Interviewer: The surface this nanobody covers is a helix of UPF0102 protein AXF11_02725, with a loop and a strand nearby.

The target's sequence is MGKLRNNREIGFKYEEIAKKYLILRGLTYVESNFSSRYGEIDLIFKDVKNGEMLVFVEVKYRKNDFFGKAIEMVTKEKQNKILATSQVYILKNKWNSGIRYDIIGIDSFSNNIRWIKNAF

The starting nanobody is QLQLVESGGGLVQAGGSLRLSCTASGSTLGMGWFRQGPGKEREFVAYIILIYPSIYYADSVKGRFTISRDNAKNTLYLQMNSLKSEDTAVYYCAAITDGRYRREVWGKGTRVTVSS

Here is the predicted structure of the unmutated complex.
Amino acid sequence: MGKLRNNREIGFKYEEIAKKYLILRGLTYVESNFSSRYGEIDLIFKDVKNGEMLVFVEVKYRKNDFFGKAIEMVTKEKQNKILATSQVYILKNKWNSGIRYDIIGIDSFSNNIRWIKNAF
Amino acid sequence: QLQLVESGGGLVQAGGSLRLSCTASGSTLGMGWFRQGPGKEREFVAYIILIYPSIYYADSVKGRFTISRDNAKNTLYLQMNSLKSEDTAVYYCAAITDGRYRREVWGKGTRVTVSS
């Protein structure tokens, strides 16, 4: 088993956990780690219920979750980067239906997962 | 519901200029122009991301078209210079809404005809 070396490698582990969790809960996986000059989007899914929505997912984890909720871990600055990056994605992919922004929070102590739909 | 109203289309000779306008009834995260020529699929022309003001152009219009916005009027403009017959199309304004239920919204379009 490979050793996780840095925050990016640790983040990838939790992105895979979040991906599997969302697939099991009925979302259709599209892609991971879409980048623009503004930032990155961790996971992109479709929710085919309710008219097919494009779902942009931010994955957050903490070693100590005593001081915050998952939504409070995504700053306004990070939200704006995700909002801008998602528009680059939509432009490239001709999306014309609903979109939403979800947060998956993972408590690294317990591995408890919180899914906050339409978080911002 | 966000409404987009385009204007400024018309008949123009090749090499000429035309300016399109699109007024939005509410706040948007981004706005842009798309076009559909006769017998063709709709294609991207120009777009502004409003959060971090950034402008994107299709390769076919770079250097000839300029997109801009008057934030006070919620109005998007497309200045089209050095027009070619290939620019003949219905031009559509599109925007991403800024609210709880985000989505892409389209105007009804304005026709541009470039005669040779």
């Amino acid at each position: 088993m490979g050793k996780l070396r840095n925050n990016r490698e640790i983040g990838f582990k939790y992105e895979e956990i979040a991906k599997k969790y969302l697939i099991l809960r009925g979302l259709t996986y599209v892609e991971s780690n879409f980048s623009s000059r503004y930032g990155e989007i961790d996971l992109i899914f479709k929710d085919v219920k309710n008219g097919e929505m494009l779902v942009f997912v931010e994955v957050k984890y903490r070693k100590n979750d005593f001081f915050g909720k998952a939504i409070e871990m995504v700053t306004k600055e990070k939200q704006n980067k995700i909002l801008a990056t998602s528009q680059v994605y939509i432009l490239k992919n001709k999306w014309n239906s609903g979109i939403r922004y979800d947060i998956i929070g993972i408590d690294s102590f317990s591995n408890n997962i919180r899914w906050i739909k339409n978080a911002f | 519901q966000l409404q987009l109203v385009e204007s400024g289309g018309g008949l123009v000779q090749a090499g000429g200029s035309l300016r399109l306008s699109c007024t939005a009834s509410g706040s948007t995260l981004g706005m842009g122009w798309f076009r559909q020529g006769p017998g063709k699929e709709r294609e991207f022309v120009a777009y502004i991301i409003l959060i971090y003001p950034s402008i994107y152009y299709a390769d076919s219009v770079k250097g000839r078209f300029t997109i801009s916005r008057d934030n006070a009027k919620n109005t998007l403009y497309l200045q089209m210079n050095s027009l070619k017959s290939e620019d003949t199309a219905v031009y559509y304004c599109a925007a991403i809404t800024d609210g709880r239920y985000r989505r892409e919204v389209w105007g009804k379009g304005t026709r541009v005809t470039v005669s040779s």

How do they meet?

Designer: The binder lies across the target's helix from Asn80 to Leu91, also reaching target Tyr38 in the loop and Ile99 in the strand. Numbering is sequential along each chain, without an antibody scheme. Every structure and verdict on binding here comes from computation rather than experiment.

Interviewer: What happens with binder Ile49 to Asn and Arg103 to Asn?

Designer: Ile49 rests against target Tyr38, Ala84 and Gln87, while Arg103 grazes target Ser97, Gly98 and Ile99. The design ranks far worse than the start, with no reliable pose. A polar amide may suit Ile49's packed position poorly, but neither substitution is tested alone.

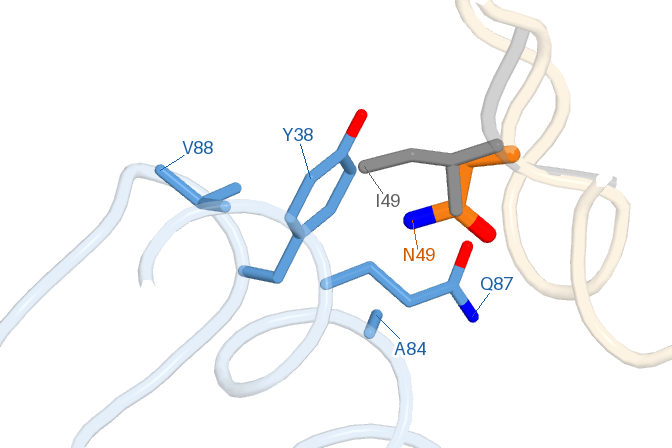
Binder Ile49 to Asn, with the old side chain gray, the new one orange, and target Tyr38, Ala84, Gln87 and Val88 blue. In every panel, a dashed line is a polar contact in that particular model; only those that persist from model to model count as bonds in the text.

Interviewer: And Gly30 to Arg?

Designer: Gly30 only brushes target Gln87. The predicted loss against the start is large, and the binder cannot be placed with confidence. There is probably too little room for a long side chain so near the helix.

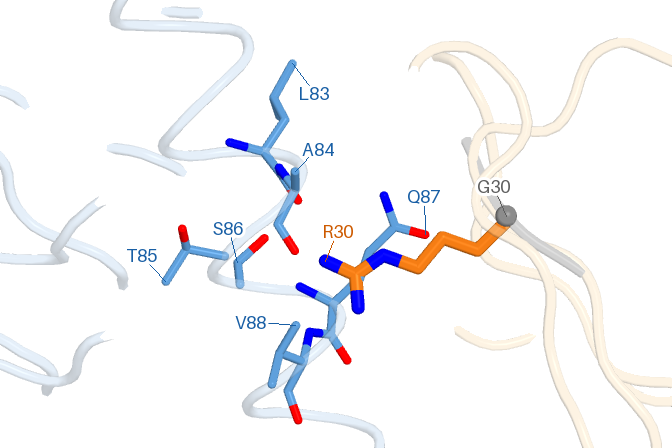
Gly30 to Arg, overlaid on the earlier pose, beside target Leu83 through Val88.

Interviewer: What about Tyr56 to Met with Arg102 to Phe?

Designer: Tyr56 hydrogen-bonds to target Tyr38 and touches Leu91. Arg102 lies against target Leu83 and Ile99, pairs backbones with Ile99, and hydrogen-bonds to the backbone of Phe120. This design ranks worse than the start. Met56 keeps target Leu91, and Phe102 meets target Ile90 and Ile99, but both positions lose their hydrogen bonds, which nonpolar contact apparently fails to replace.

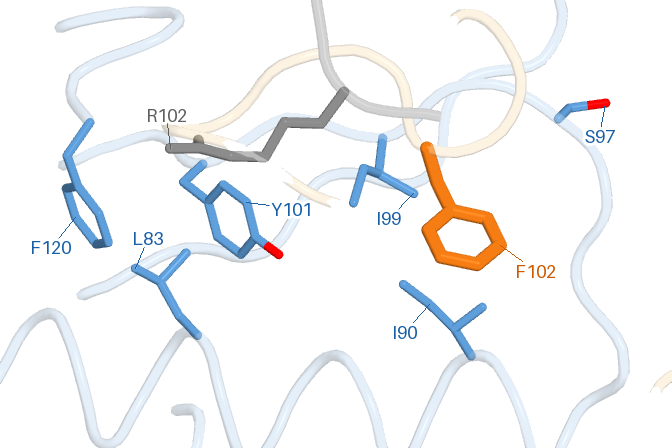
Arg102 to Phe among target Leu83, Ile90, Ile99 and Phe120.

Interviewer: How does Arg100 to Ser fare?

Designer: Arg100 makes marginal contact with target Asn118. The substitution is predicted to boost binding, and this design becomes the running best. Ser100 has no consistent partner here, so the contacts leave the gain unexplained.

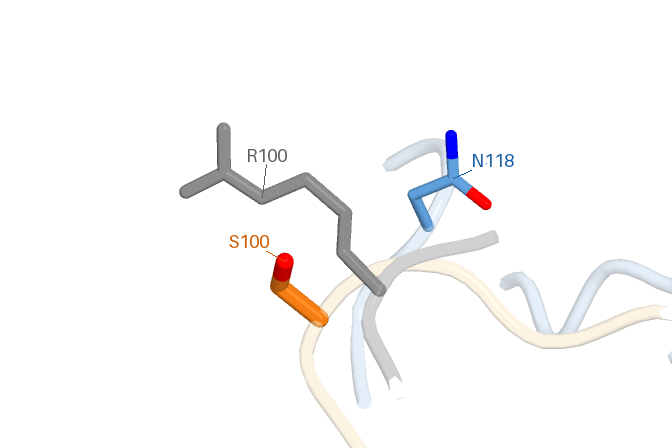
Arg100 to Ser near target Asn118.

Interviewer: Suppose we add Ser54 to Gly and Ile55 to Thr?

Designer: Ser54 hydrogen-bonds to target Arg37 and Tyr38, while Ile55 has no lasting target contact. The calculation favors the pair, and both carry forward. Gly54 merely skims target Tyr38, and Thr55 also lacks a regular partner. Losing hydrogen bonds hardly explains a gain, though the binder's loop may adopt a more comfortable shape.

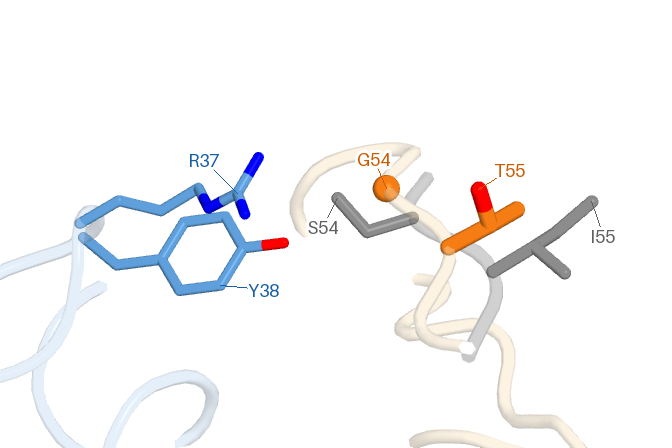
Ser54 to Gly and Ile55 to Thr, with target Arg37 and Tyr38.

Interviewer: What does Arg102 to Ser do?

Designer: In the running best, Arg102 leans on target Leu83 and Tyr101 and hydrogen-bonds to the backbones of target Ile99 and Phe120. Serine is predicted to diminish binding. It holds no stable contact, and binder Arg103 takes up contacts with target Ile99, Tyr101 and Phe120. Binder Gly30 also loses a backbone hydrogen bond to target Gln87, and binder Ile96 leaves target Ile90. Serine seems too short for this site, prompting a rearrangement that only partly compensates.

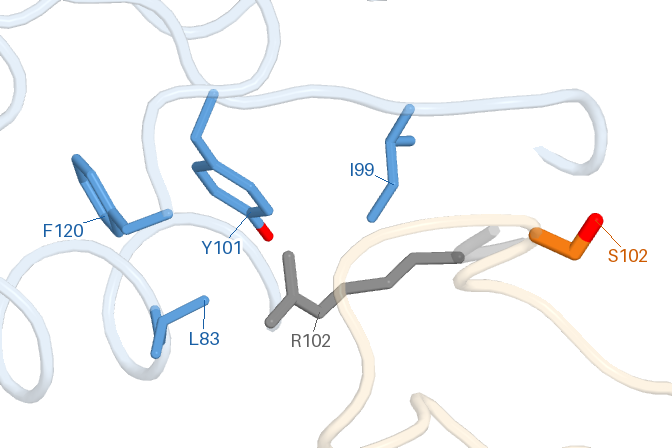
Arg102 to Ser beside target Leu83, Ile99, Tyr101 and Phe120.

Interviewer: And Ile51 to Leu?

Designer: Ile51 sits against target Asn80 and Leu83. The ranking is essentially unchanged, so the running best keeps isoleucine. Leucine touches the same two residues, suggesting that this spot tolerates different branching in a hydrophobic side chain of the same size.

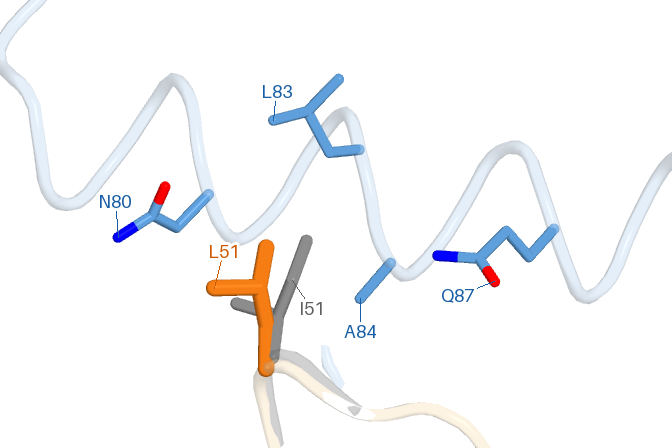
Ile51 to Leu with target Asn80, Leu83, Ala84 and Gln87.

Interviewer: What comes of Arg103 to Glu plus Glu104 to Met?

Designer: Arg103 lightly touches target Ser97 through Ile99, and Glu104 rests on target Asn96. The design ranks about level with the running best and is not kept. Glu103 makes the same faint contacts, Met104 brushes target Ile90 and Trp95 through Ser97, and binder Tyr56 loses target Leu91. Charge at these positions may matter little, unless two effects cancel.

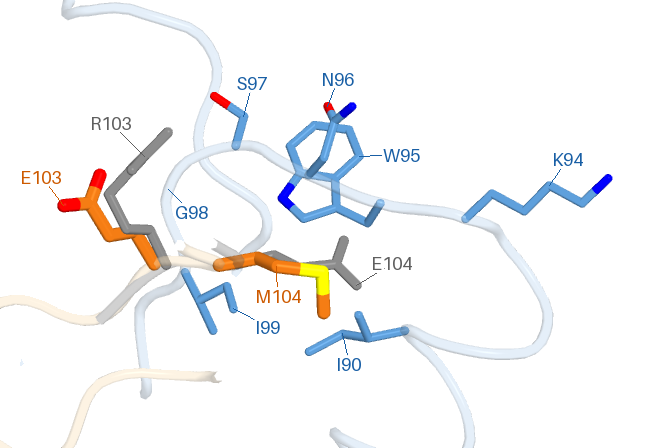
Arg103 to Glu and Glu104 to Met near target Ile90 and Lys94 through Ile99.

Interviewer: How about Leu29 to Arg with Tyr56 to Phe?

Designer: Leu29's backbone hydrogen-bonds to target Gln87, and Tyr56 lies against target Tyr38, Val88 and Leu91. The calculation strongly disfavors this design and gives no trustworthy pose. The cause could be a new charge beside the helix, the missing tyrosine hydroxyl, or both.

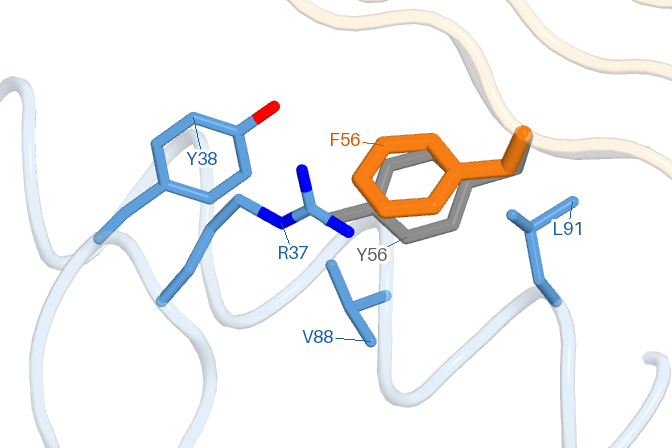
Tyr56 to Phe, overlaid on the earlier pose, with target Tyr38, Val88 and Leu91.

Interviewer: And Tyr47 to Phe with Tyr56 to Thr?

Designer: Tyr47 hydrogen-bonds to target Gln87 and presses against it and Leu91, while Tyr56 spans target Tyr38, Val88 and Leu91. The result is a large predicted loss, with the binder's placement uncertain. Removing one tyrosine's hydroxyl and the other's ring plausibly loosens the hold on the helix, in unknown shares.

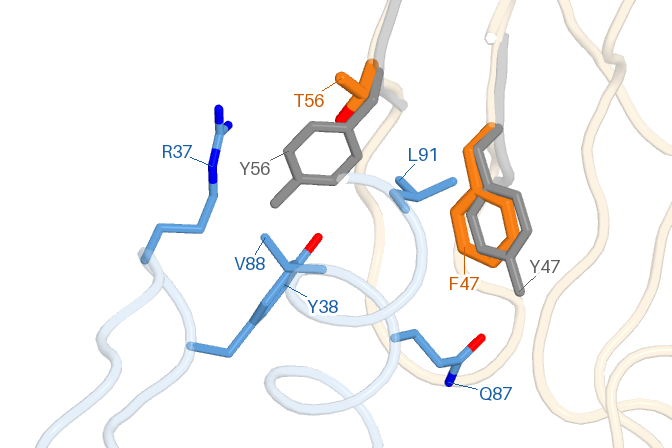
Tyr47 to Phe and Tyr56 to Thr, overlaid on the earlier pose, with target Tyr38, Gln87 and Leu91.

Interviewer: What about Tyr52 to Gly and Arg103 to Gln?

Designer: Tyr52 covers target Tyr38, Asn80 and Lys81, whereas Arg103 just reaches target Ser97 through Ile99. This ranks worse than the running best. Gly52 only grazes target Tyr38 and Ala84, Gln103 skims target Ser97, and binder Ile96 loses target Ile90. Removing a ring that bridges the target's loop and helix is the likelier cause, though it is not isolated.

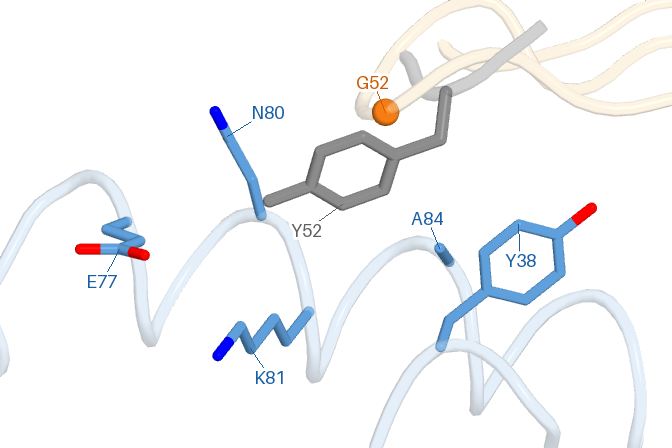
Tyr52 to Gly beside target Tyr38, Asn80, Lys81 and Ala84.

Interviewer: And if Tyr52 to Gly comes with Gly54 to Ala?

Designer: Tyr52 makes that same bridge, and Gly54 has slight contact with target Tyr38. The design ranks far worse than the running best, without a dependable pose. Since the other Gly52 design suffers less, alanine may add a penalty by restricting the loop, but the two designs also differ at binder position 103.

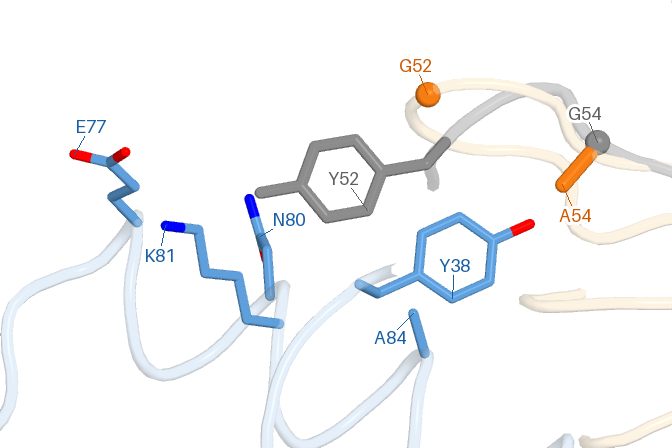
Tyr52 to Gly and Gly54 to Ala, overlaid on the earlier pose, with target Tyr38, Asn80 and Lys81.

Interviewer: How do Gly30 to Thr and Tyr56 to Leu fare?

Designer: Gly30's backbone hydrogen-bonds to target Gln87, and Tyr56 contacts target Tyr38, Val88 and Leu91. The pair is predicted to diminish binding sharply, and no convincing pose emerges. Crowding at position 30 would fit the arginine result there, although losing the aromatic ring may contribute.

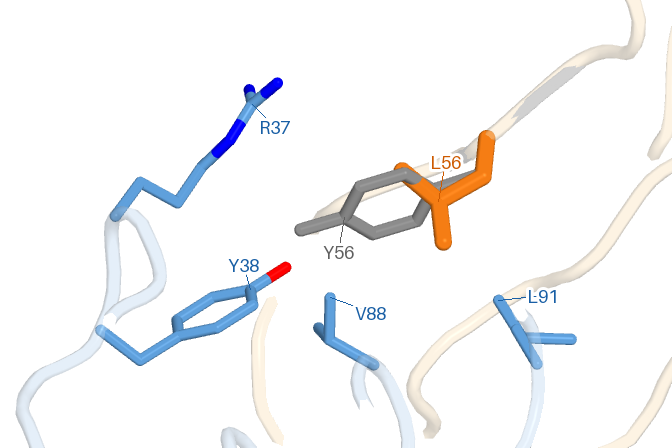
Tyr56 to Leu, overlaid on the earlier pose, with target Tyr38, Val88 and Leu91.

Interviewer: What of Gly30 to Ala with Arg103 to Lys?

Designer: Gly30 has that bond to target Gln87, and Arg103 its glancing contacts with target Ser97 through Ile99. The predicted loss is again large, and the pose unresolved. Lysine keeps the charge, and even glutamate at 103 appears in a design that ranks level, so suspicion falls on alanine. One methyl group may be enough to push the binder's backbone off the helix.

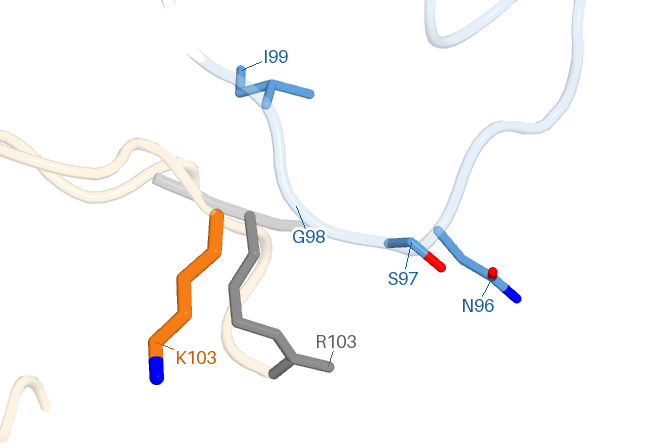
Arg103 to Lys near target Asn96 through Ile99.

Interviewer: And Tyr47 to Ile with Ile96 to Tyr?

Designer: Tyr47 hydrogen-bonds to target Gln87 and touches Leu91, while Ile96 nestles among target Gln87, Ile90 and Ile99. This design is heavily disfavored by the calculation, which cannot place it reliably. Isoleucine has no hydroxyl to offer Gln87, and tyrosine may be too bulky at 96. Either could be responsible.

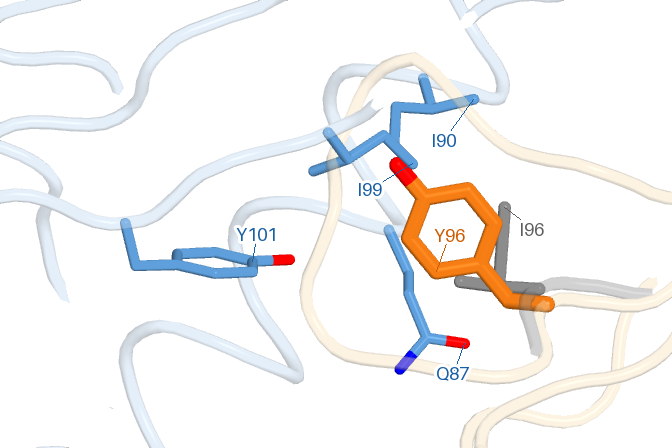
Ile96 to Tyr, overlaid on the earlier pose, with target Gln87, Ile90, Ile99 and Tyr101.

Interviewer: What happens with Arg102 to Lys and Glu104 to Met?

Designer: Arg102 touches target Leu83 and Tyr101 and bonds to the backbones of target Ile99 and Phe120. Glu104 rests on target Asn96. The pair brings a predicted gain and joins the running best. Lys102 keeps both hydrogen bonds and the contact with target Tyr101, Met104 brushes target Ile90, Asn96 and Ser97, and binder Tyr56 loses target Leu91. Unlike serine or phenylalanine, lysine remains a long, positive donor, which probably suits a backbone carbonyl. Neither substitution can take sole credit.

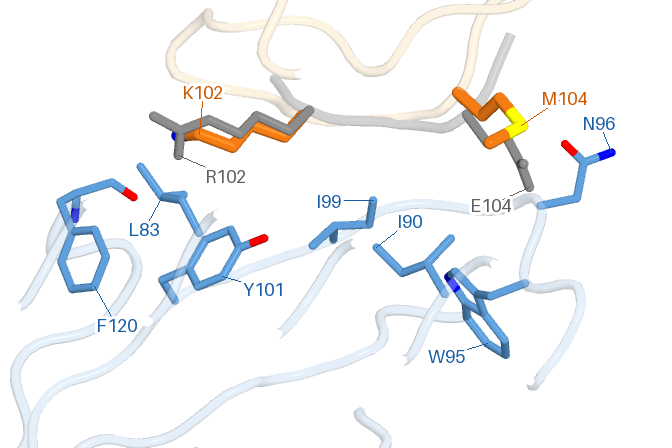
Arg102 to Lys and Glu104 to Met with target Asn96, Ile99, Tyr101 and Phe120.

Interviewer: And Pro53 to Gly?

Designer: Pro53 scarcely reaches target Tyr38. The design ranks better and becomes the running best. Gly53 has no persistent target contact, but binder Tyr52 gains packing against target Ala84, while binder Tyr56 loses a hydrogen bond to target Tyr38. Releasing proline's backbone constraint may let the neighboring ring settle onto the helix.

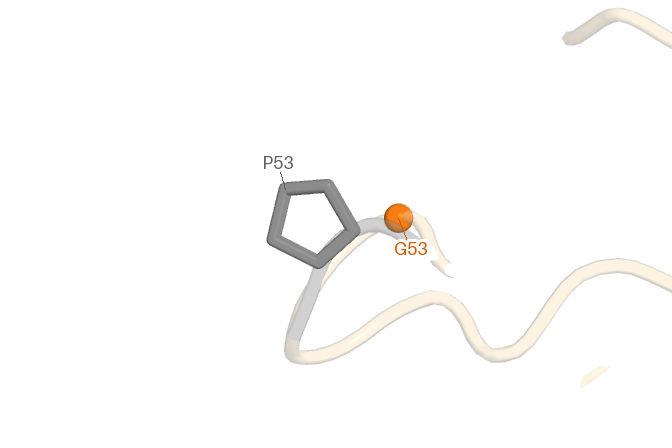
Pro53 to Gly, with no target residue close enough to be drawn.

Interviewer: How about Tyr47 to Leu with Gly54 to Trp?

Designer: Tyr47 lies on target Gln87 and Leu91, hydrogen-bonding to the former, and Gly54 grazes target Arg37 and Tyr38. The design ranks far worse. Leu47 retains only Leu91, while Trp54 presses against Arg37 and Tyr38. Binder Phe34 and Arg42 gain contacts with target Leu91 and Lys94, respectively, as binder Leu29 loses target Leu83 and binder Trp106 loses its hydrogen bond to target Asn96. The binder seems to shift, perhaps from losing Tyr47's hold on Gln87, accommodating tryptophan, or both.

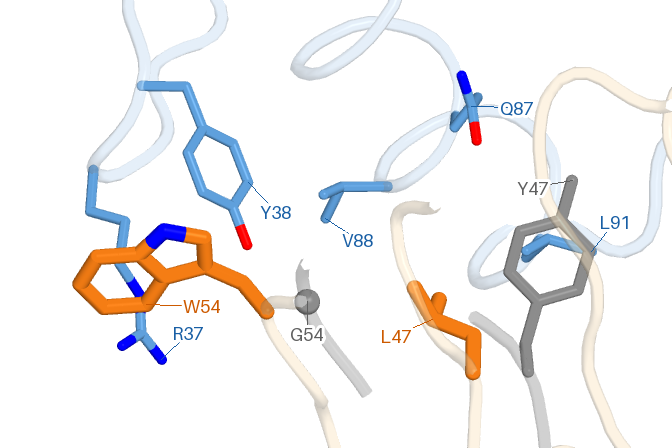
Tyr47 to Leu and Gly54 to Trp with target Arg37, Tyr38, Gln87 and Leu91.

Interviewer: Which design is best overall?

Designer: The one combining Pro53 to Gly, Ser54 to Gly, Ile55 to Thr, Arg100 to Ser, Arg102 to Lys and Glu104 to Met. It ranks far better than the start, and its interface is predicted with confidence.

Its sequence is QLQLVESGGGLVQAGGSLRLSCTASGSTLGMGWFRQGPGKEREFVAYIILIYGGTYYADSVKGRFTISRDNAKNTLYLQMNSLKSEDTAVYYCAAITDGSYKRMVWGKGTRVTVSS

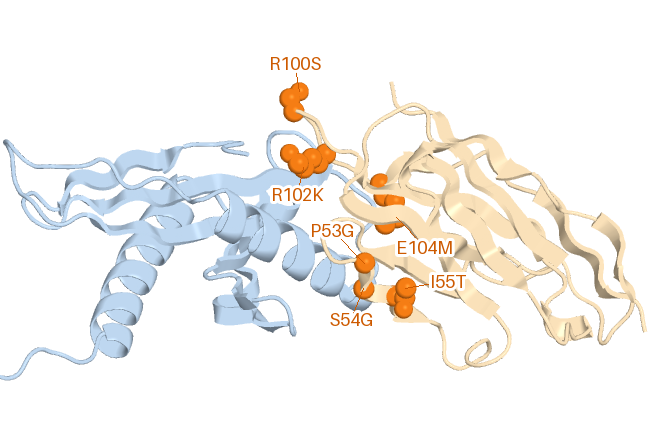
The whole final complex, with the target pale blue, the binder pale orange and side chains that differ from the start as orange spheres.

Interviewer: So what does this target want from a binder?

Designer: The predictions favor a close fit around target Gln87, with hydrogen bonds from binder Tyr47 and the backbones of binder Leu29 and Gly30. Around that polar center they favor hydrophobic cover: binder Phe44 and Tyr47 over target Leu91, medium aliphatic side chains at binder positions 49, 51 and 96, and the ring of binder Tyr52 between target Tyr38 and the helix.

At the strand, they favor a long, positive side chain at binder position 102, reaching the backbone of target Phe120 while its own backbone pairs with target Ile99. Small residues do well at binder positions 53, 54 and 100, and in the final model Ser100 makes a backbone hydrogen bond to target Asn118.

They argue against adding a side chain at binder position 30, putting serine at 102, or stripping the ring from 52. Every design replacing binder Tyr47 or Tyr56 also ranks worse, though always alongside another substitution. Keeping both is prudent, even though Tyr56 is not among the final model's main contacts.